Student: A leucine on one of the target's strands lies where CDR1, CDR2 and CDR3 of the starting nanobody (VHH) meet. The target is a WGR domain-containing protein from Fructobacillus, possibly just one domain of it.

Target sequence: MANEADIRAIVQTIEPLFKKLHNTLYEIILVDIEKKQTINVFFEWGRIGHATISRQVKAVSYRSEQEKASFLKALKAKTPLPISWQ

Starting binder: QVQLVEYGGGSVQAGGYLRLSCVASGSIDSLYYLGWYRQAPGKERELVASITSWGDIYYADSVKGRFTISRDNAKNTVYLQMNSLKPEDTAVYYCAAVPSRRLNKLYWGQGTQVTVSS

Here is the predicted structure of the unmutated complex.
Amino acid sequence: MANEADIRAIVQTIEPLFKKLHNTLYEIILVDIEKKQTINVFFEWGRIGHATISRQVKAVSYRSEQEKASFLKALKAKTPLPISWQ
Amino acid sequence: QVQLVEYGGGSVQAGGYLRLSCVASGSIDSLYYLGWYRQAPGKERELVASITSWGDIYYADSVKGRFTISRDNAKNTVYLQMNSLKPEDTAVYYCAAVPSRRLNKLYWGQGTQVTVSS
């Protein structure tokens, strides 16, 4: 089951970093640490042709693959940003 | 490898219109950024319009209100509708794309000539 507080925290943390500059690419990166049943959530951005900056914005625990899928679905519903697994 | 091919260039009188298209092919994960650039003789290449995978659109001030960028993700195609063309719009127009976040680098088409005569 998606944790509404986790989604809110992610979106709120990203908001001041997401400047929407036209020469800059933005993306959310998810890293699944299966041994800990934890998804590390990163916000990444960088000017085209320049190095990418990465900030971890949240670590989200899950109890099952179903909860992980629900989290991804809920996150996608709250942001237009591209989301990729790493 | 990613290949970009522009279509739709040509000659037109001032006040006229043209529609450019650019088809991307090859090893494409996602088209994070699609843009139209132009280069007139003796000038540097400049960004005309761009569209991102999340729907953000940019226009240079010199074309705002006259040009419209759009994309068709099913066809890996970006378009530039150019209305109310002026002689100052004469240039080679290039399609550009960022097809992979890892490289964060523009890939370019070979360009198509647009000539606007008074």
């Amino acid at each position: 089951m998606a944790n509404e507080a986790d989604i809110r925290a992610i979106v709120q943390t990203i908001e001041p970093l997401f400047k929407k500059l036209h020469n800059t690419l933005y993306e959310i990166i998810l890293v699944d640490i299966e041994k800990k049943q934890t998804i590390n959530v990163f916000f990444e951005w960088g000017r085209i042709g320049h190095a990418t900056i990465s900030r971890q914005v949240k670590a989200v625990s899950y109890r099952s693959e179903q909860e992980k899928a629900s989290f991804l679905k809920a996150l996608k519903a709250k942001t237009p940003l591209p989301i990729s697994w790493q | 490898q990613v290949q970009l091919v522009e279509y739709g260039g040509g000659s037109v009188q001032a006040g006229g219109y043209l529609r450019l298209s650019c088809v991307a092919s090859g090893s494409i994960d996602s088209l994070y950024y699609l843009g139209w650039y132009r280069q007139a003789p003796g000038k540097e290449r400049e960004l005309v319009a761009s569209i991102t995978s999340w729907g953000d659109i940019y226009y240079a001030d010199s074309v705002k209100g006259r040009f419209t960028i759009s994309r068709d993700n099913a066809k890996n195609t970006v378009y530039l509708q150019m209305n109310s063309l002026k002689p100052e719009d004469t240039a080679v127009y290039y399609c550009a794309a960022v097809p992979s976040r890892r490289l964060n680098k523009l890939y370019w088409g070979q360009g198509t000539q647009v000539t606007v005569s008074s």

How should I read the results?

Tutor: Every structure and outcome is computed rather than measured, with binding predicted from a model's interface score. Each swap is made on the working design, the best so far, and judged against it. Numbering is sequential along each chain, with no antibody scheme, and that target leucine is Leu25.

Student: The binder's Tyr58, in CDR2, rests against the target's His22. What does asparagine in place of Tyr58 do?

Tutor: It is predicted to stabilize the complex and enters the working design. Asn58 still meets His22, so a ring seems unnecessary here. Elsewhere, binder Tyr32 gains target Leu25 while binder Tyr33 and Trp54 lose some packing, leaving no clear reason for the gain.

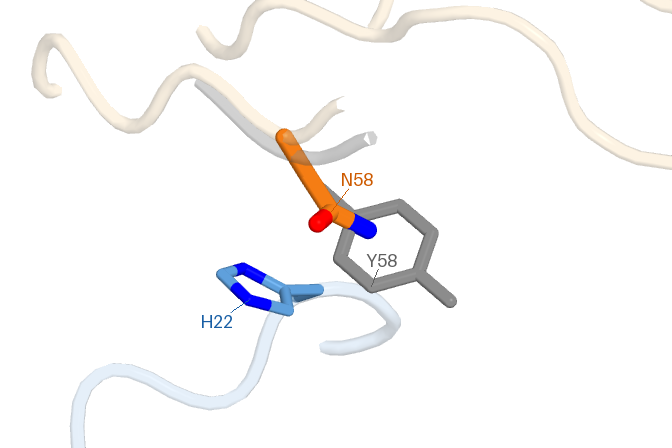
Asparagine (orange) in place of Tyr58 (gray), with the target's His22 in blue. Only one of the repeated predictions is pictured each time, with dashes for its possible hydrogen bonds; only those that persist from model to model count as bonds in the text.

Student: In CDR3, Asn104 hydrogen-bonds to the target's backbone at Arg47, Gly49 and His50, and touches Ile48. How about serine in place of Asn104?

Tutor: That design is inferior by the score, so Asn104 stays. No reliable pose emerges. Serine may be too short to reach the same backbone groups, but that is conjecture.

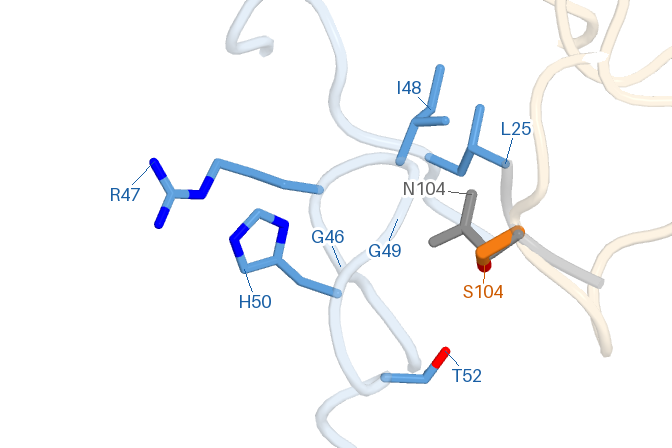
Serine in place of Asn104, with target residues including Arg47, Ile48, Gly49 and His50.

Student: Tyr32 in CDR1 lies against the target's Leu25. What comes of isoleucine in place of Tyr32?

Tutor: The result is superior by the score and becomes the working design. The pose shifts, and Ile32 touches both Leu25 and Pro82 of the target, whose nonpolar surfaces probably suit a branched hydrocarbon. Binder Tyr33 regains target Leu25, and binder Trp54 regains target Pro80 and Pro82, though other contacts go, including binder Asp56's hydrogen bond to target His22.

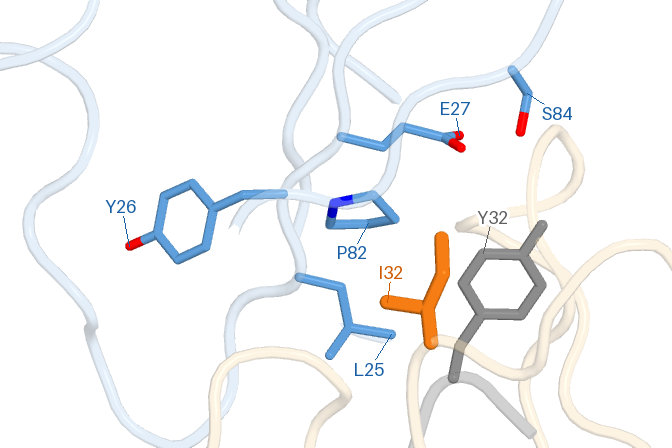
Isoleucine in place of Tyr32, with target residues including Leu25, Glu27 and Pro82.

Student: Binder Asn104 now only grazes the target's Gly49, His50 and Thr52. And methionine in place of Asn104?

Tutor: It is predicted to destabilize the complex greatly and is dropped. Methionine grazes the same residues, and binder Ser100 gains a hydrogen bond to target Glu27, so the contacts don't explain the loss.

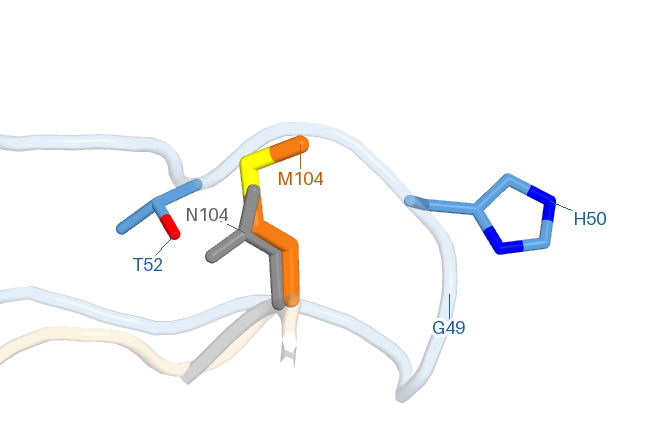
Methionine in place of Asn104, beside the target's Gly49, His50 and Thr52.

Student: Trp54 in CDR2 sits among the target's Phe18, Leu25, Tyr26, Pro80 and Pro82. What about tyrosine in place of Trp54?

Tutor: This swap is predicted to stabilize the complex, and it carries forward. Tyr54 keeps most of that packing, trades Leu25 for Leu81, and hydrogen-bonds to the target's backbone at Thr24 and Tyr26. Binder Asp56 also recovers its bond to target His22. The likely advantage is a ring that fits the nonpolar patch while offering a hydroxyl to the backbone.

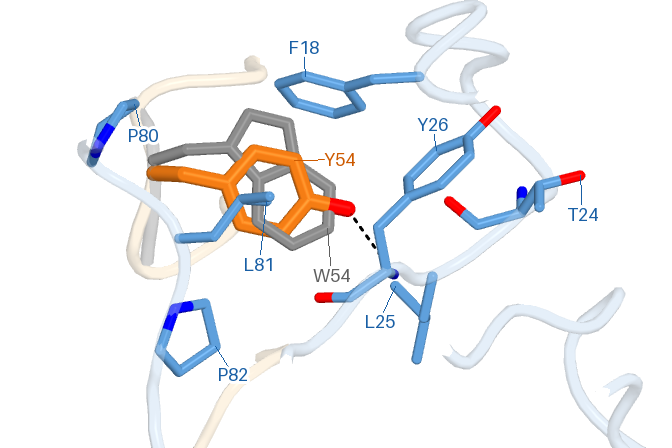
Tyrosine in place of Trp54, with target residues including Phe18, Thr24, Tyr26 and Pro80.

Student: Leu103 in CDR3 contacts the target's Leu25, Glu27 and Trp45. How does threonine in place of Leu103 fare?

Tutor: By the score it is far inferior, so leucine remains. Thr103 makes no lasting target contact, and binder Arg101 loses its hold on target Glu27 and Ser84, although binder Asn104 gains bonds to the target's backbone. Threonine is probably too short and polar to cover this patch.

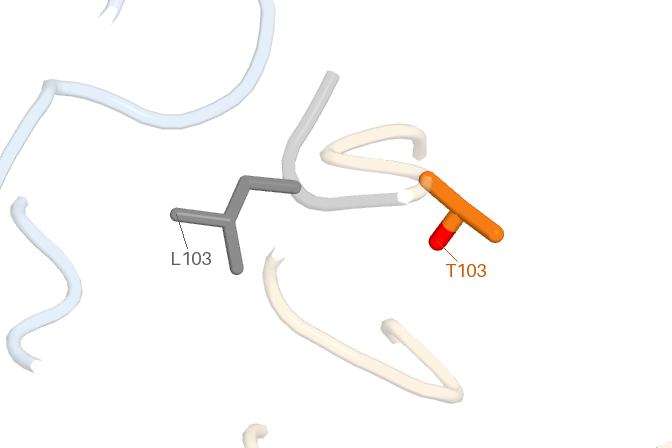
Threonine in place of Leu103, with the old binder laid onto the new pose and no target residue near enough to draw.

Student: Ser100 in CDR3 just brushes the target's Glu27 and Ser84. What happens with asparagine in place of Ser100?

Tutor: The swap is predicted to destabilize the complex sharply and is left out. Asn100 finds no steady partner. Despite some new packing nearby, binder Arg101 loses its backbone hydrogen bond to target Glu27, and binder Leu103 leaves target Leu25, which suggests that asparagine disturbs the loop.

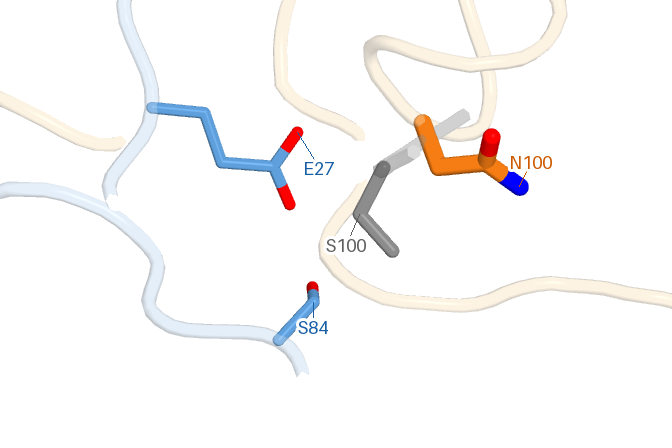
Asparagine in place of Ser100, with the target's Glu27 and Ser84.

Student: Leu106 in CDR3 leans on the target's Ile48. And isoleucine in place of Leu106?

Tutor: It comes out inferior by the score, and Leu106 stays. Ile106 still meets Ile48, and binder Arg101 adds contact with target Ile29, so the contacts offer no clear cause.

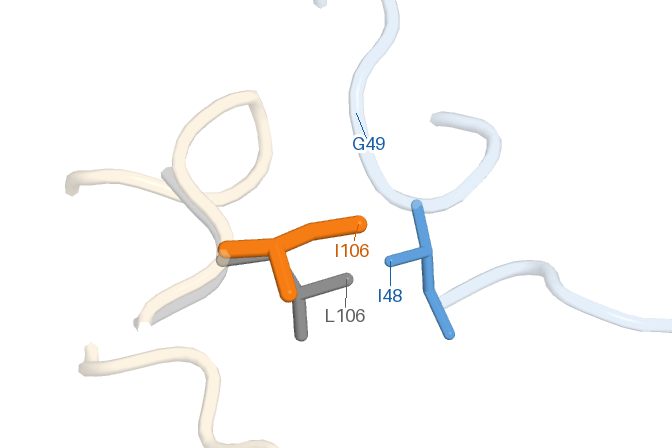
Isoleucine in place of Leu106, with the target's Ile48 and Gly49.

Student: Binder Tyr54 touches the target's Phe18, Tyr26 and Pro80 through Pro82, and bonds to its backbone. What does glycine in place of Tyr54 give?

Tutor: A design that is far inferior by the score, so tyrosine is kept. The pose is too uncertain to describe. Presumably, removing the side chain forfeits both its packing and its hydrogen bonds, and glycine may also loosen CDR2.

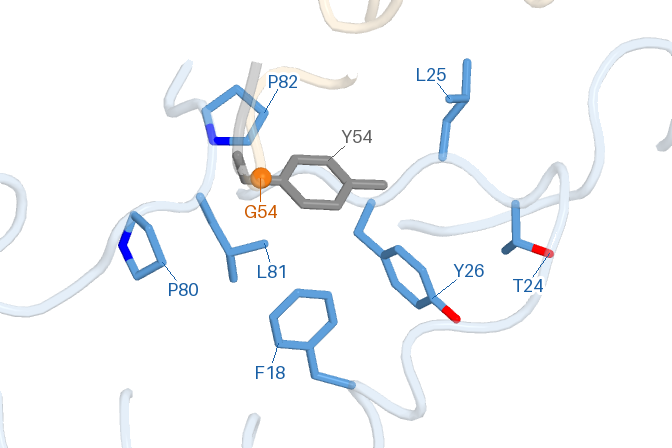
Glycine in place of Tyr54, with target residues including Phe18, Tyr26, Pro80 and Pro82.

Student: Binder Ile32 now meets the target's Leu25, Glu27 and Pro82. What about leucine in place of Ile32?

Tutor: That is predicted to destabilize the complex greatly, and it is set aside. Leu32 keeps Glu27 and Pro82 but misses Leu25, while binder Tyr54 loses some packing and its bond to target Tyr26. The two side chains are the same size, so where they branch probably matters.

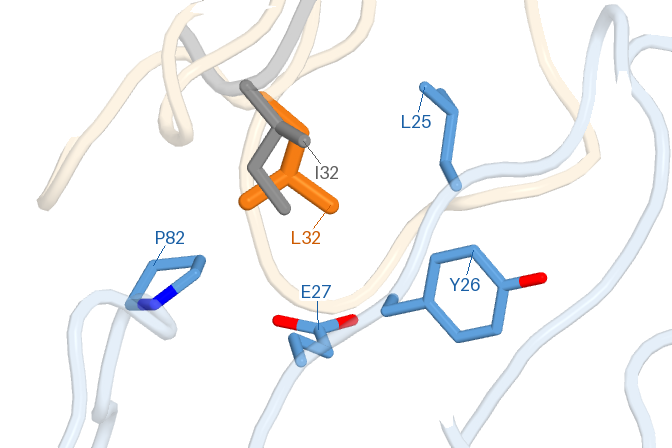
Leucine in place of Ile32, with the target's Leu25, Tyr26, Glu27 and Pro82.

Student: Starting from those same contacts, how does alanine in place of Ile32 do?

Tutor: It is far inferior by the score, and Ile32 remains. Ala32 hardly reaches target Leu25, and binder Tyr54 again loses its bond to target Tyr26. A methyl group appears too small to fill this space.

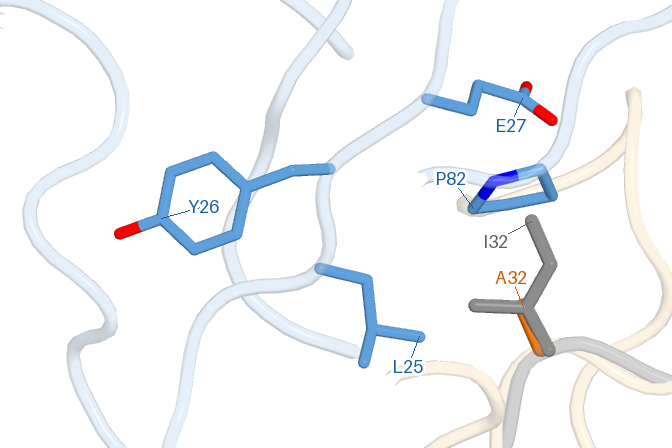
Alanine in place of Ile32, with the target's Leu25, Tyr26, Glu27 and Pro82.

Student: Val98 in CDR3 also touches the target's Leu25. What follows from isoleucine in place of Val98?

Tutor: A large destabilization is predicted, so valine stays. Ile98 keeps Leu25 and adds target Ile48, but in CDR2, Tyr54 loses target Pro82 and its bond to Tyr26, and Asn58 parts from target His22. The extra bulk may nudge the binder out of register.

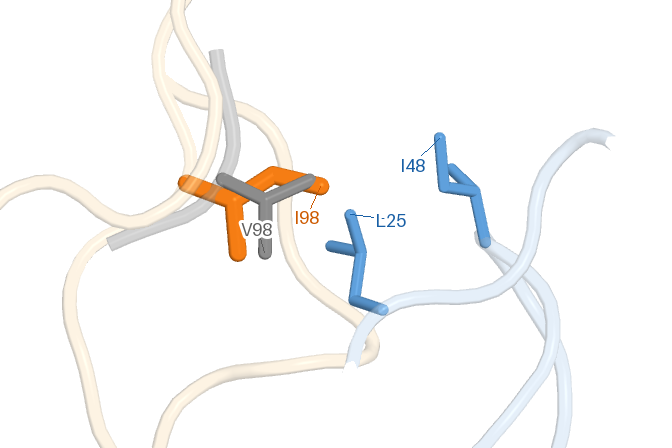
Isoleucine in place of Val98, with the target's Leu25 and Ile48.

Student: Arg101 in CDR3 bonds through its backbone to the target's Glu27 and rests on Ser84. How about threonine in place of Arg101?

Tutor: By the score the design is inferior, and it is not adopted. In a shifted pose, Thr101 touches the target's Leu25, Tyr26 and Glu44 and bonds to Glu27 and Thr52. CDR2, however, loses its bonds to target Tyr26 and His22, which may outweigh those gains.

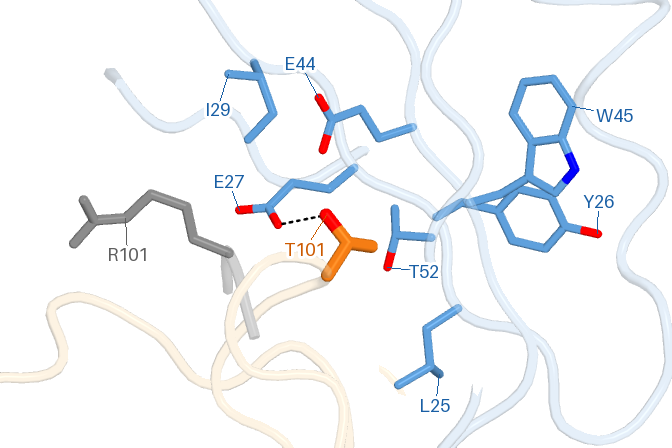
Threonine in place of Arg101, with the old binder laid onto the new pose and target residues including Leu25, Glu27, Glu44 and Thr52.

Student: Binder Ser100 still only skims the target's Glu27 and Ser84. And threonine in place of Ser100?

Tutor: It is predicted to stabilize the complex and joins the working design. Thr100 settles against target Pro82, while binder Leu103 gains target Thr52 and binder Asn104 gains target His50. The added methyl group plausibly suits the proline ring and steadies the loop.

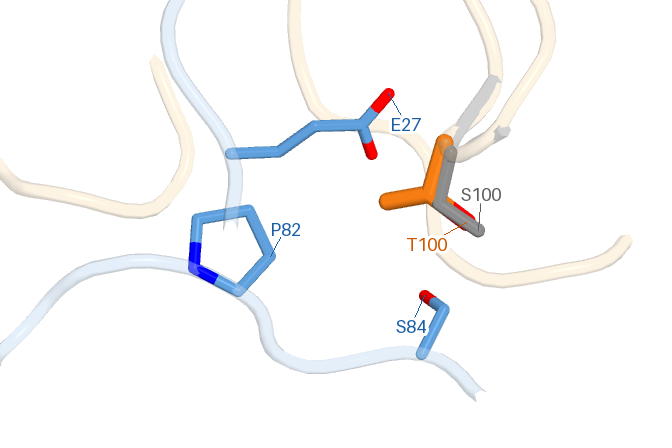
Threonine in place of Ser100, with the target's Glu27, Pro82 and Ser84.

Student: With binder Leu106 against the target's Ile48, what does histidine in place of Leu106 do?

Tutor: The design is far inferior by the score, so leucine is retained. His106 still touches Ile48, but binder Asn104 loses target His50. A polar ring may match Ile48 poorly, and since isoleucine also falls short here, shape probably counts too.

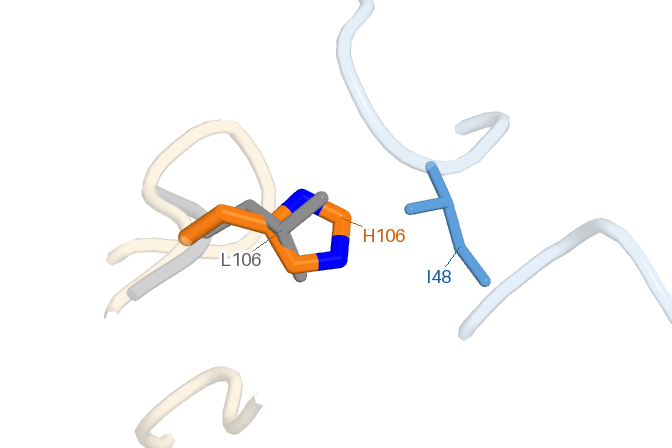
Histidine in place of Leu106, beside the target's Ile48.

Student: Binder Arg101 still has its backbone bond to target Glu27 and its contact with Ser84. What about histidine in place of Arg101?

Tutor: The swap is predicted to destabilize the complex, and arginine stays. His101 keeps the Glu27 bond, exchanges Ser84 for the target's Ile29 and Gln86, and bonds to the backbone of target Trp85. These contacts don't settle why, though both swaps here give up Ser84.

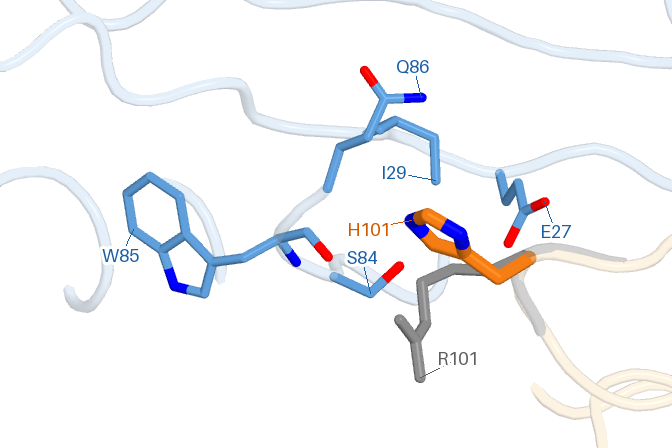
Histidine in place of Arg101, with the target's Glu27, Ile29, Ser84, Trp85 and Gln86.

Student: Which design is best overall?

Tutor: The one carrying Ile32, Tyr54, Asn58 and Thr100. It is far superior to the start by the score, and its interface is predicted with confidence.

Final binder: QVQLVEYGGGSVQAGGYLRLSCVASGSIDSLIYLGWYRQAPGKERELVASITSYGDINYADSVKGRFTISRDNAKNTVYLQMNSLKPEDTAVYYCAAVPTRRLNKLYWGQGTQVTVSS

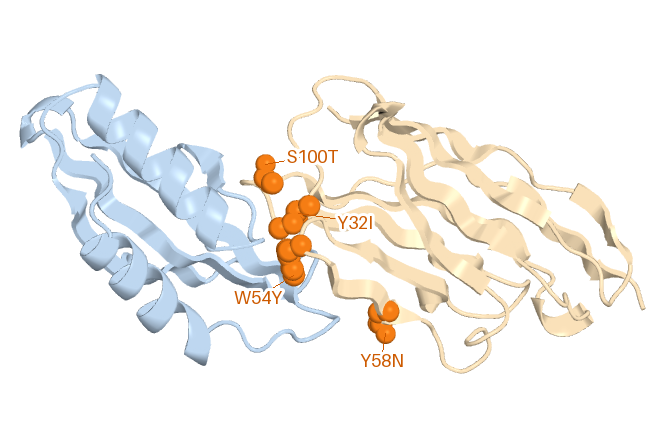
The whole final complex, with the target pale blue, the binder pale orange and the side chains that differ from the start as orange spheres.

Student: What does this target want from a binder?

Tutor: The predictions favor closely fitted nonpolar side chains around the target's Leu25, Ile48 and Pro82, supplied by binder Ile32, Val98, Leu103 and Leu106. In CDR2 they favor Tyr54, a ring that can also bond to the target's backbone, with the compact, polar Asn58 beside target His22. In CDR3 they prefer Thr100 against target Pro82, Arg101 at target Glu27 and Ser84, and Asn104 by target His50.

They disfavor shrinking binder positions 32, 54 or 103, enlarging 98, and moving the branch point at 32 or 106. They also argue against gaining CDR3 contacts at the cost of CDR2's hydrogen bonds.